# Refining a nanobody against a Vint domain-containing protein

The target was a Vint domain-containing protein from bdelloid rotifers, possibly one domain of a longer chain. Its site combined strands and loops bearing both nonpolar and polar side chains.

Target sequence: MTVFYNAAGGCFYGECTVCLMNATTKLVKDVQPGDRVAPYGGMVRFVVKTKCPNRKAKMVIVENNLIITAWHPIRLSLQWIMPCSLVSSIHEVSCDYVYNFVLDQGHTILVNDVECVTLGQGVQEDVVRHSYYGSQRVVKDLERLDGEQNNGGIIEVSQGALVRSKKTGLVKGLQVQEILVQ

Starting nanobody: QVQLQESGGGLVQAGGSLRVSCAASGRFSNIYLTAWFRQAPGKEREFLAAMFRNGITFYGDSVRGRFTISRDYAKNSVDLQLDGLRPEDTAVYYCAARGGRRYRRGGFRTLYWGQGTQVTVSS

Predicted starting complex, target first:
């Protein structure tokens, strides 16, 4: 049984470093829509900020001190690998948000100089392929959320926004939870 | 011990060409990118071009079409060909790189800089 359960919400720690095409860097948390990221020059369409419950997130530490969720595919030695296969321990990291991105093309990003997938990447290898996060479905949902939040391509989501299949547990959608004010 | 060395600067007439070269010495075994910048007196350092280990190149807007970054396998260097030079291209040209193994973990966050090579373009 292939287990993509936790990789469905792949995210980066905000203090990791993104390499831009002009050889300068930004912290993950400082990346803006419009930035051009290495290695393929994708332009950031959306920055997706996921609020961490209790200001903590479960992450792993891998190559070049990259701090990332355990099921977020990375590329090492020209092969796509799940971070969880490289380490045995998961760390609880203090952070208010974790991050991912949608690019207009190229669909990978160098974070701490490690090539990582982004949302909607369309990569067909079994390790990377995901029916929602690897597809245009997540991009369409994020376009809707961007329109609703109107924050210039910066989209905030909560863990409660994830829609999961009750049968498989895999993420199949995103929806905005409305705050009901009395 | 670990150094980036630029060479190939000099004086050239407007419309002319130069090639500047960047060679790494020492323990730079895993360079992920090499980039060229320039800085004219009184101005901020300006990005010109980058070459990534995967072979992808990227150019700053001001120099696209006139400057070409390439790898010279004979010299084991990353070169910047400067064509159609103008007096306003007069600057110190700097090589920078990210990569190599370090005792400390800061290497992947910072560029390591060369000392620079002067390019002067006369009218």
């Amino acid at each position: 049984m292939t287990v993509f359960y936790n990789a469905a919400g792949g995210c980066f720690y905000g203090e990791c470093t993104v390499c831009l095409m002009n050889a300068t860097t930004k912290l993950v948390k400082d990346v803006q829509p419009g930035d051009r990221v290495a290695p393929y020059g994708g332009m950031v369409r959306f920055v997706v900020k996921t609020k961490c419950p209790n200001r903590k997130a479960k992450m792993v530490i891998v190559e070049n001190n990259l701090i990332i969720t355990a099921w977020h595919p990375i590329r090492l030695s020209l092969q796509w690998i799940m971070p969880c296969s490289l380490v045995s321990s998961i760390h609880e990291v203090s952070c208010d948000y974790v991050y991912n991105f949608v690019l207009d093309q190229g669909h990978t990003i160098l974070v701490n100089d490690v090539e990582c997938v982004t949302l909607g990447q369309g990569v067909q290898e079994d390790v990377v392929r995901h029916s929602y996060y690897g597809s245009q479905r997540v991009v369409k949902d994020l376009e809707r959320l961007d329109g609703e939040q109107n924050n210039g391509g910066i989209i905030e989501v909560s863990q409660g926004a994830l829609v999961r299949s009750k049968k498989t547990g895999l993420v199949k959608g995103l929806q905005v939870q409305e705050i009901l004010v009395q | 011990q670990v150094q980036l060395q630029e060479s190939g600067g000099g004086l050239v007439q407007a419309g002319g060409s130069l090639r500047v070269s960047c060679a790494a010495s020492g323990r730079f075994s895993n360079i992920y990118l090499t980039a060229w910048f320039r800085q004219a007196p009184g101005k901020e350092r300006e990005f010109l071009a980058a070459m990534f280990r995967n072979g992808i190149t990227f150019y700053g807007d001001s120099v696209r079409g006139r400057f070409t970054i390439s790898r010279d396998y004979a010299k084991n260097s990353v070169d910047l060909q400067l064509d159609g030079l103008r007096p306003e291209d007069t600057a110190v040209y700097y090589c920078a790189a990210r990569g190599g193994r370090r005792y400390r973990r800061g290497g992947f966050r910072t560029l390591y800089w060369g000392q620079g090579t002067q390019v002067t373009v006369s009218s």

All structures and binding effects were computed, not measured. Residues are numbered sequentially along each chain, rather than by an antibody scheme.

## 1. Ala35→Tyr/Arg109→Asn

The modelled interaction became much weaker, and the variant could not be placed reliably. In CDR3, Arg109 had hydrogen-bonded to the target's Thr17 and Glu15 backbone, which the shorter asparagine may not have reached. Tyrosine may also have crowded target Ala23.

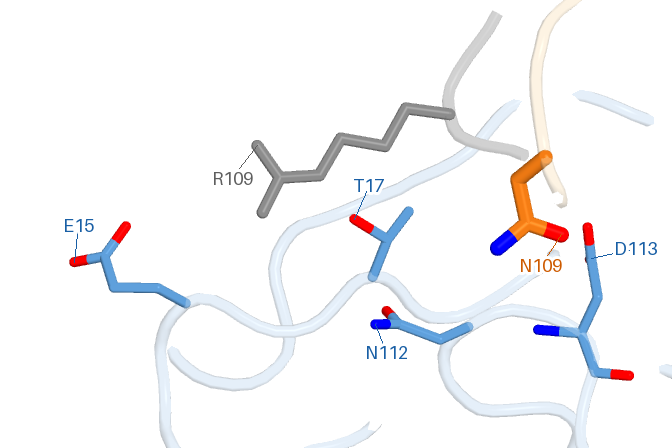
Arg109→Asn on the earlier pose (old side chain gray, new orange), with target Glu15 and Thr17 in blue. Here and below, any dashes link polar atoms that lie close in one sampled model; the text goes by what most predictions agree on, which may be fewer bonds.

## 2. Leu33→Ile/Arg98→Thr

This pair greatly weakened the modelled interaction, leaving no dependable pose. Leu33 in CDR1 had rested on target Ala23, while Arg98 in CDR3 had hydrogen-bonded to that residue's backbone and touched target Asp113. Threonine was probably too short to bridge them.

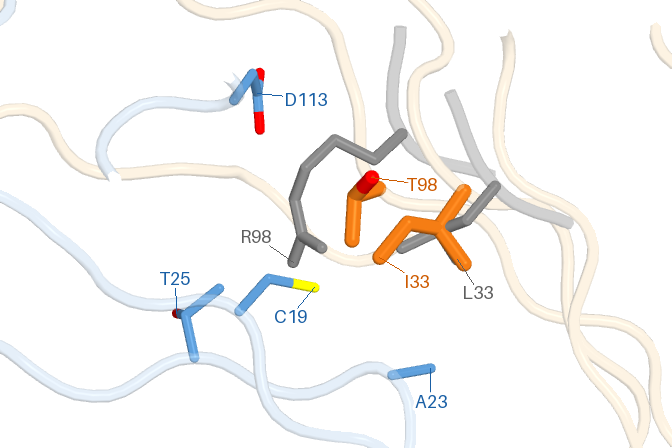
Leu33→Ile/Arg98→Thr near target Ala23 and Asp113.

## 3. Leu33→Trp/Arg105→Asn

Again the modelled interaction was much weaker and the pose uncertain. Tryptophan may have been too bulky beside target Ala23, and replacing Arg105 removed a side chain that had hydrogen-bonded to target Asn65.

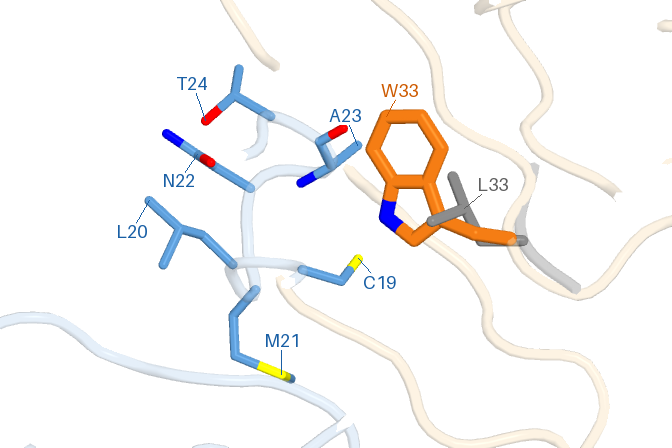
Leu33→Trp on the earlier pose, beside target residues Cys19 through Thr24.

## 4. Tyr32→Gly/Arg101→Pro

The modelled interaction became much stronger, making this variant the current lead. Arg101 had lacked a stable contact, whereas proline nestled against target Asn64, Asn112 and Asp113. Glycine largely gave up Tyr32's contact with that aspartate, perhaps making room for proline's compact ring.

The nanobody also shifted. Its Phe47 replaced Leu33 and Phe37 against target Ala23, Phe52 moved from target Met21 to Asp113, and Ile56 reached target Pro39.

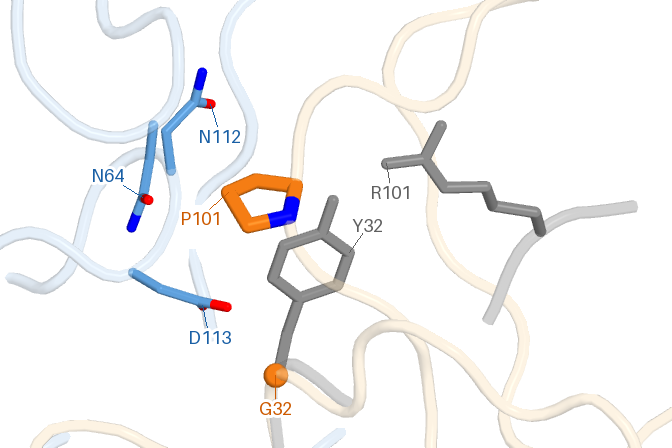
Tyr32→Gly/Arg101→Pro on the new pose, with target Asn64, Asn112 and Asp113.

## 5. Phe58→Met/Arg98→Lys

Relative to the current lead, the modelled interaction weakened sharply. Lysine kept Arg98's salt bridge to target Asp113. In CDR2, Phe58 had covered target Cys19, Met21, Ala23, Ala38 and Pro39, and methionine lost the cysteine and proline, suggesting that this nonpolar patch suited a broad ring.

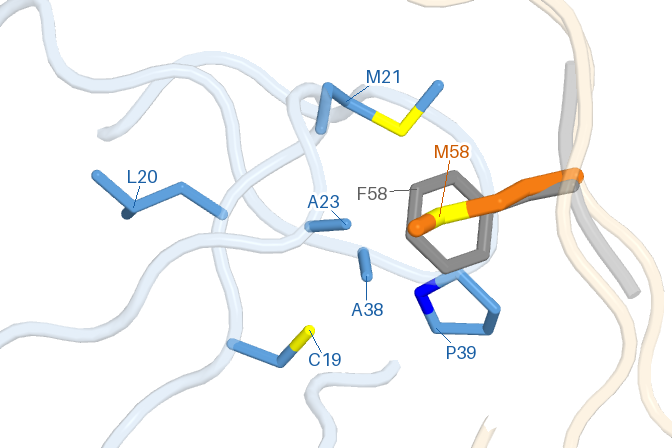
Phe58→Met among target Cys19, Met21, Ala38 and Pro39.

## 6. Phe52→Lys/Pro101→Tyr

A weaker modelled interaction followed. Phe52 had contacted target Cys19, Leu110 and Asp113, but lysine retained only Leu110. Of Pro101's target partners, tyrosine retained only Asn64. Either a charge beside nonpolar residues or the loss of proline's fit could have been responsible.

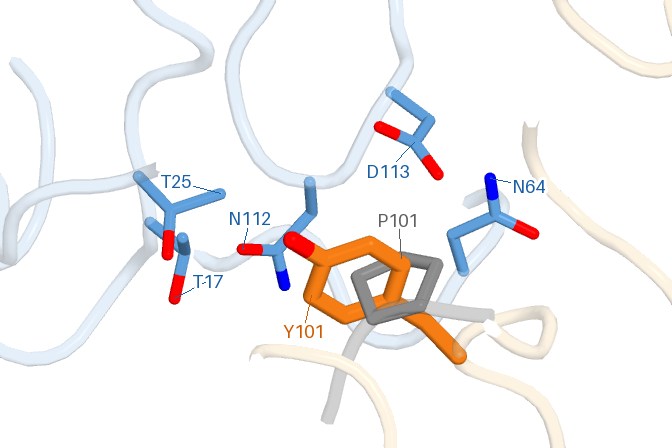
Pro101→Tyr near target Asn64, Asn112 and Asp113.

## 7. Tyr103→Leu/Gly106→Arg

These CDR3 changes strengthened the modelled interaction and were carried forward. Neither original residue had made lasting contact, nor did Arg106. Leu103 grazed target Asn65 and Ile67, and the nanobody's Phe108 gained contact with target Thr17, so the benefit may have come from the loop settling differently.

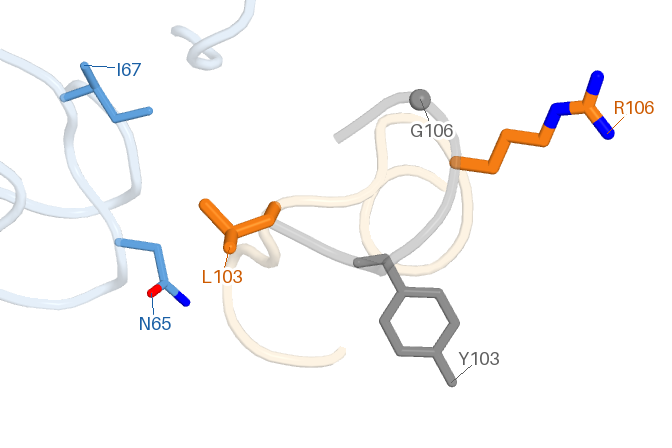
Tyr103→Leu/Gly106→Arg on the new pose, with target Asn65 and Ile67.

## 8. Asn30→Ser/Asn54→Ser

The modelled interaction was essentially unchanged, and the current lead stayed. Neither residue at position 30 engaged the target. Ser54 lost asparagine's hydrogen bond to the backbone of target Asp113, which therefore seemed dispensable.

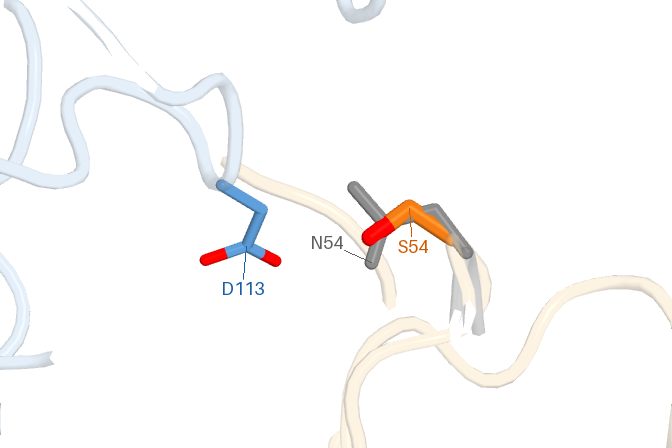
Asn54→Ser beside target Asp113.

## 9. Phe52→Tyr/Asn54→Lys

Together these made the modelled interaction much weaker. Tyrosine kept phenylalanine's partners, while lysine exchanged the bond to target Asp113 for a salt bridge to target Glu63. The contacts did not explain the loss, although burying tyrosine's hydroxyl may have been costly.

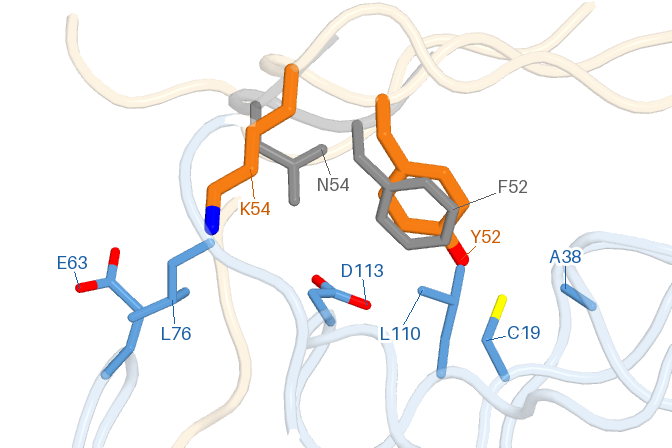
Phe52→Tyr/Asn54→Lys with target Cys19, Glu63, Leu110 and Asp113.

## 10. Leu103→Asn/Arg105→Asp

The modelled interaction held steady, and neither change was kept. Asn103 still brushed target Asn65, while Asp105 lost arginine's faint contact with target Glu15. Tolerance of even a charge reversal suggested that these side chains were peripheral.

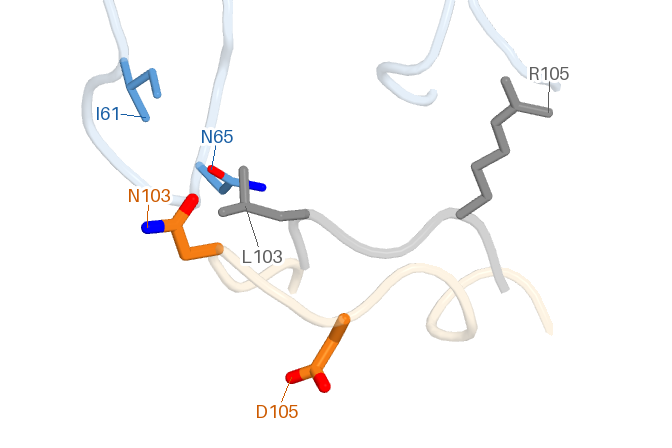
Leu103→Asn/Arg105→Asp on the new pose, near target Ile61 and Asn65.

## 11. Arg104→Gly/Arg105→Ser

This variant left the modelled interaction about the same and was set aside. Arg104 had made no consistent contact, whereas glycine formed a backbone-to-backbone hydrogen bond with target Glu15. Ser105 lost a light touch on the same glutamate. Neither arginine side chain appeared essential.

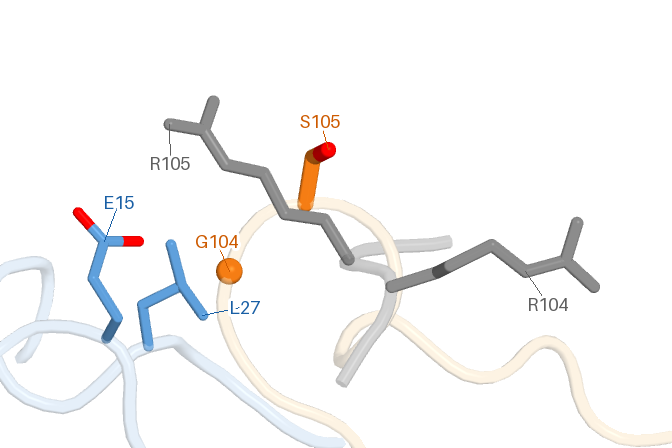
Arg104→Gly/Arg105→Ser on the new pose, with target Glu15 and Leu27.

## 12. Leu33→Tyr/Phe58→Pro

The modelled interaction weakened greatly, and no trustworthy pose emerged. Proline removed the aromatic ring from the target's nonpolar patch and may have distorted the nanobody's backbone. Tyrosine added bulk where Leu33 had only skimmed target Cys19 and Ala23.

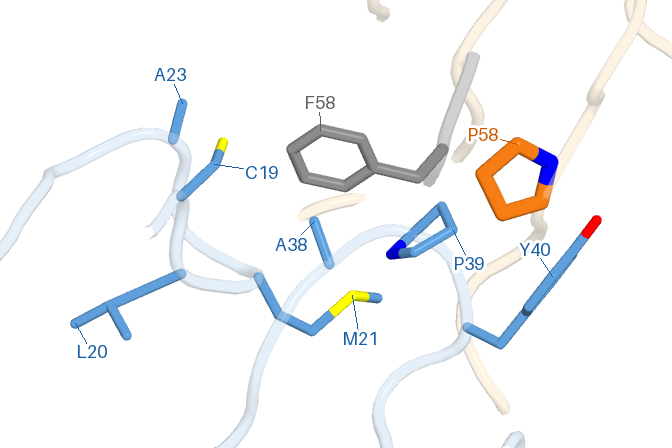
Phe58→Pro near target Cys19, Met21, Ala38 and Pro39.

## 13. Ile56→Trp/Leu111→Met

The result was a much weaker modelled interaction. Trp56 kept isoleucine's contact with target Leu110 but traded target Pro39 for Glu115. The nanobody's Phe58 lost target Cys19 and Pro39, perhaps displaced by the larger ring. Met111, unlike leucine, lightly touched target Ala23.

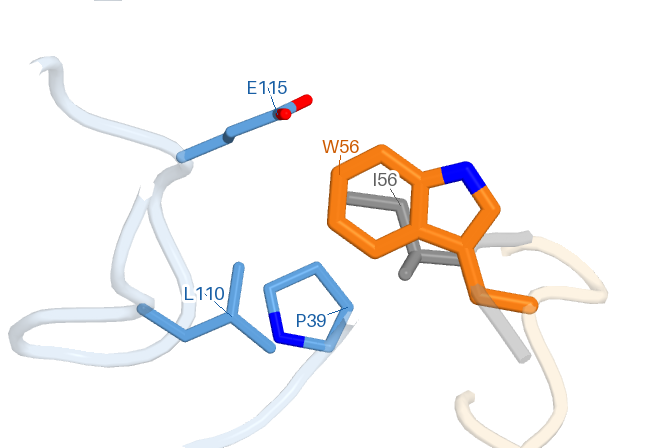
Ile56→Trp with target Pro39, Leu110 and Glu115.

## 14. Phe58→His/Leu111→Met

Here too the modelled interaction was far weaker. Of the nonpolar patch, histidine held only target Met21, while Met111 again grazed target Ala23. The pose shifted, costing the nanobody's Phe47, Ile56 and Phe108 contacts. The smaller, polar ring was a plausible cause, though methionine could not be excluded.

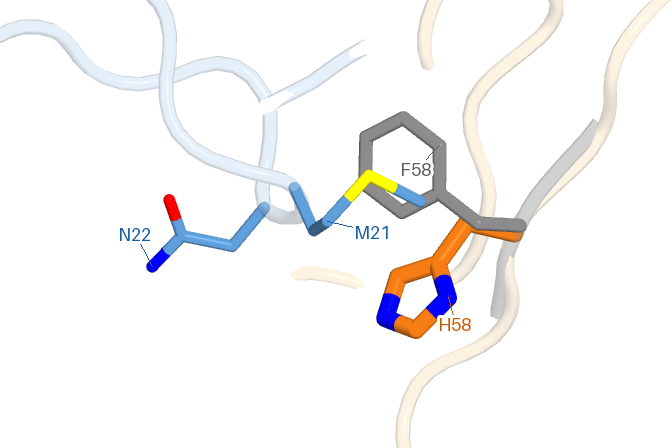
Phe58→His on the new pose, beside target Met21 and Asn22.

## 15. Phe52→Tyr/Arg102→Phe

These changes weakened the modelled interaction substantially. Tyr52 kept phenylalanine's partners and added a hydrogen bond to target Asp113, while Phe102 lost arginine's slight contact with target Asn65. The nanobody's Ile56, Phe58 and Pro101 all lost some packing, so accommodating the hydroxyl may have disturbed the surrounding fit.

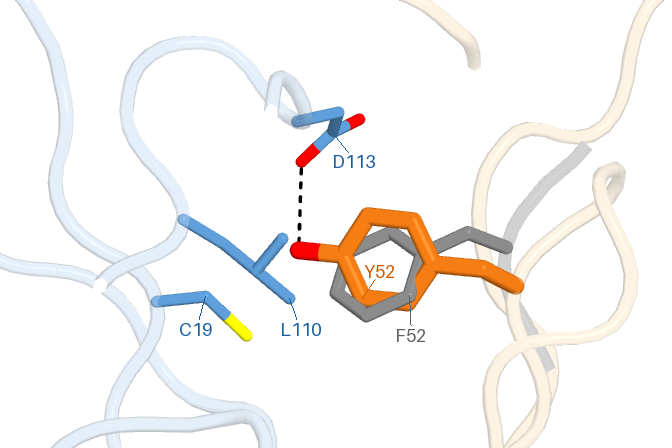
Phe52→Tyr with target Cys19, Leu110 and Asp113.

## 16. Phe52→Leu/Phe108→Val

The modelled interaction grew stronger, and both changes were kept. Leu52 retained target Leu110 and Asp113 but released Cys19, and Val108 lay against target Leu27 instead of Thr17. The nanobody's Leu33 and Arg98 regained target Ala23, and Arg98 also reached target Thr25, although Ile56 and Phe58 lost contacts. Smaller nonpolar side chains may have allowed a better seating.

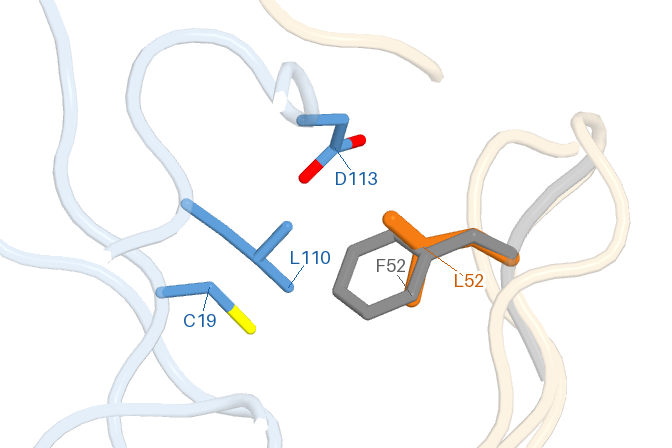
Phe52→Leu with target Cys19, Leu110 and Asp113.

## What the predictions favored

Variant 16 was the best design, with a much stronger modelled interaction than the start. It carried Tyr32→Gly/Phe52→Leu/Arg101→Pro/Tyr103→Leu/Gly106→Arg/Phe108→Val.

Final nanobody: QVQLQESGGGLVQAGGSLRVSCAASGRFSNIGLTAWFRQAPGKEREFLAAMLRNGITFYGDSVRGRFTISRDYAKNSVDLQLDGLRPEDTAVYYCAARGGPRLRRRGVRTLYWGQGTQVTVSS

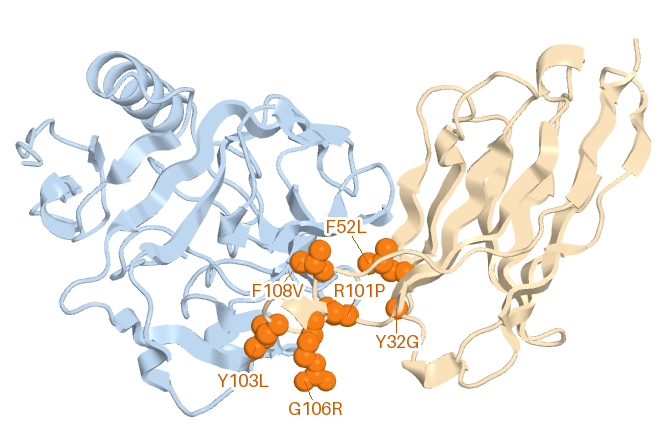
The final complex, with the target pale blue, the nanobody pale orange and changed side chains as orange spheres.

Because changes came in pairs, preferences at single positions remained inferences. In CDR2, the predictions favored phenylalanine at 58 over target Cys19, Met21, Ala38 and Pro39, and a nonpolar residue such as leucine at 52 beside target Leu110. In CDR3, they favored arginine at 98 linking target Ala23 and Asp113, proline at 101 (paired with Gly32 in CDR1) against target Asn64, Asn112 and Asp113, and valine at 108 on target Leu27. The nanobody's Leu103 finally lay against target Cys16 and Ile67, although positions 103 to 105 had tolerated substitution.

The predictions disfavored variants with large aromatics at nanobody positions 33 or 56, polar or charged groups at 52, or replacements of Phe58 or Arg98. An added hydrogen bond or salt bridge did not ensure stronger predicted binding.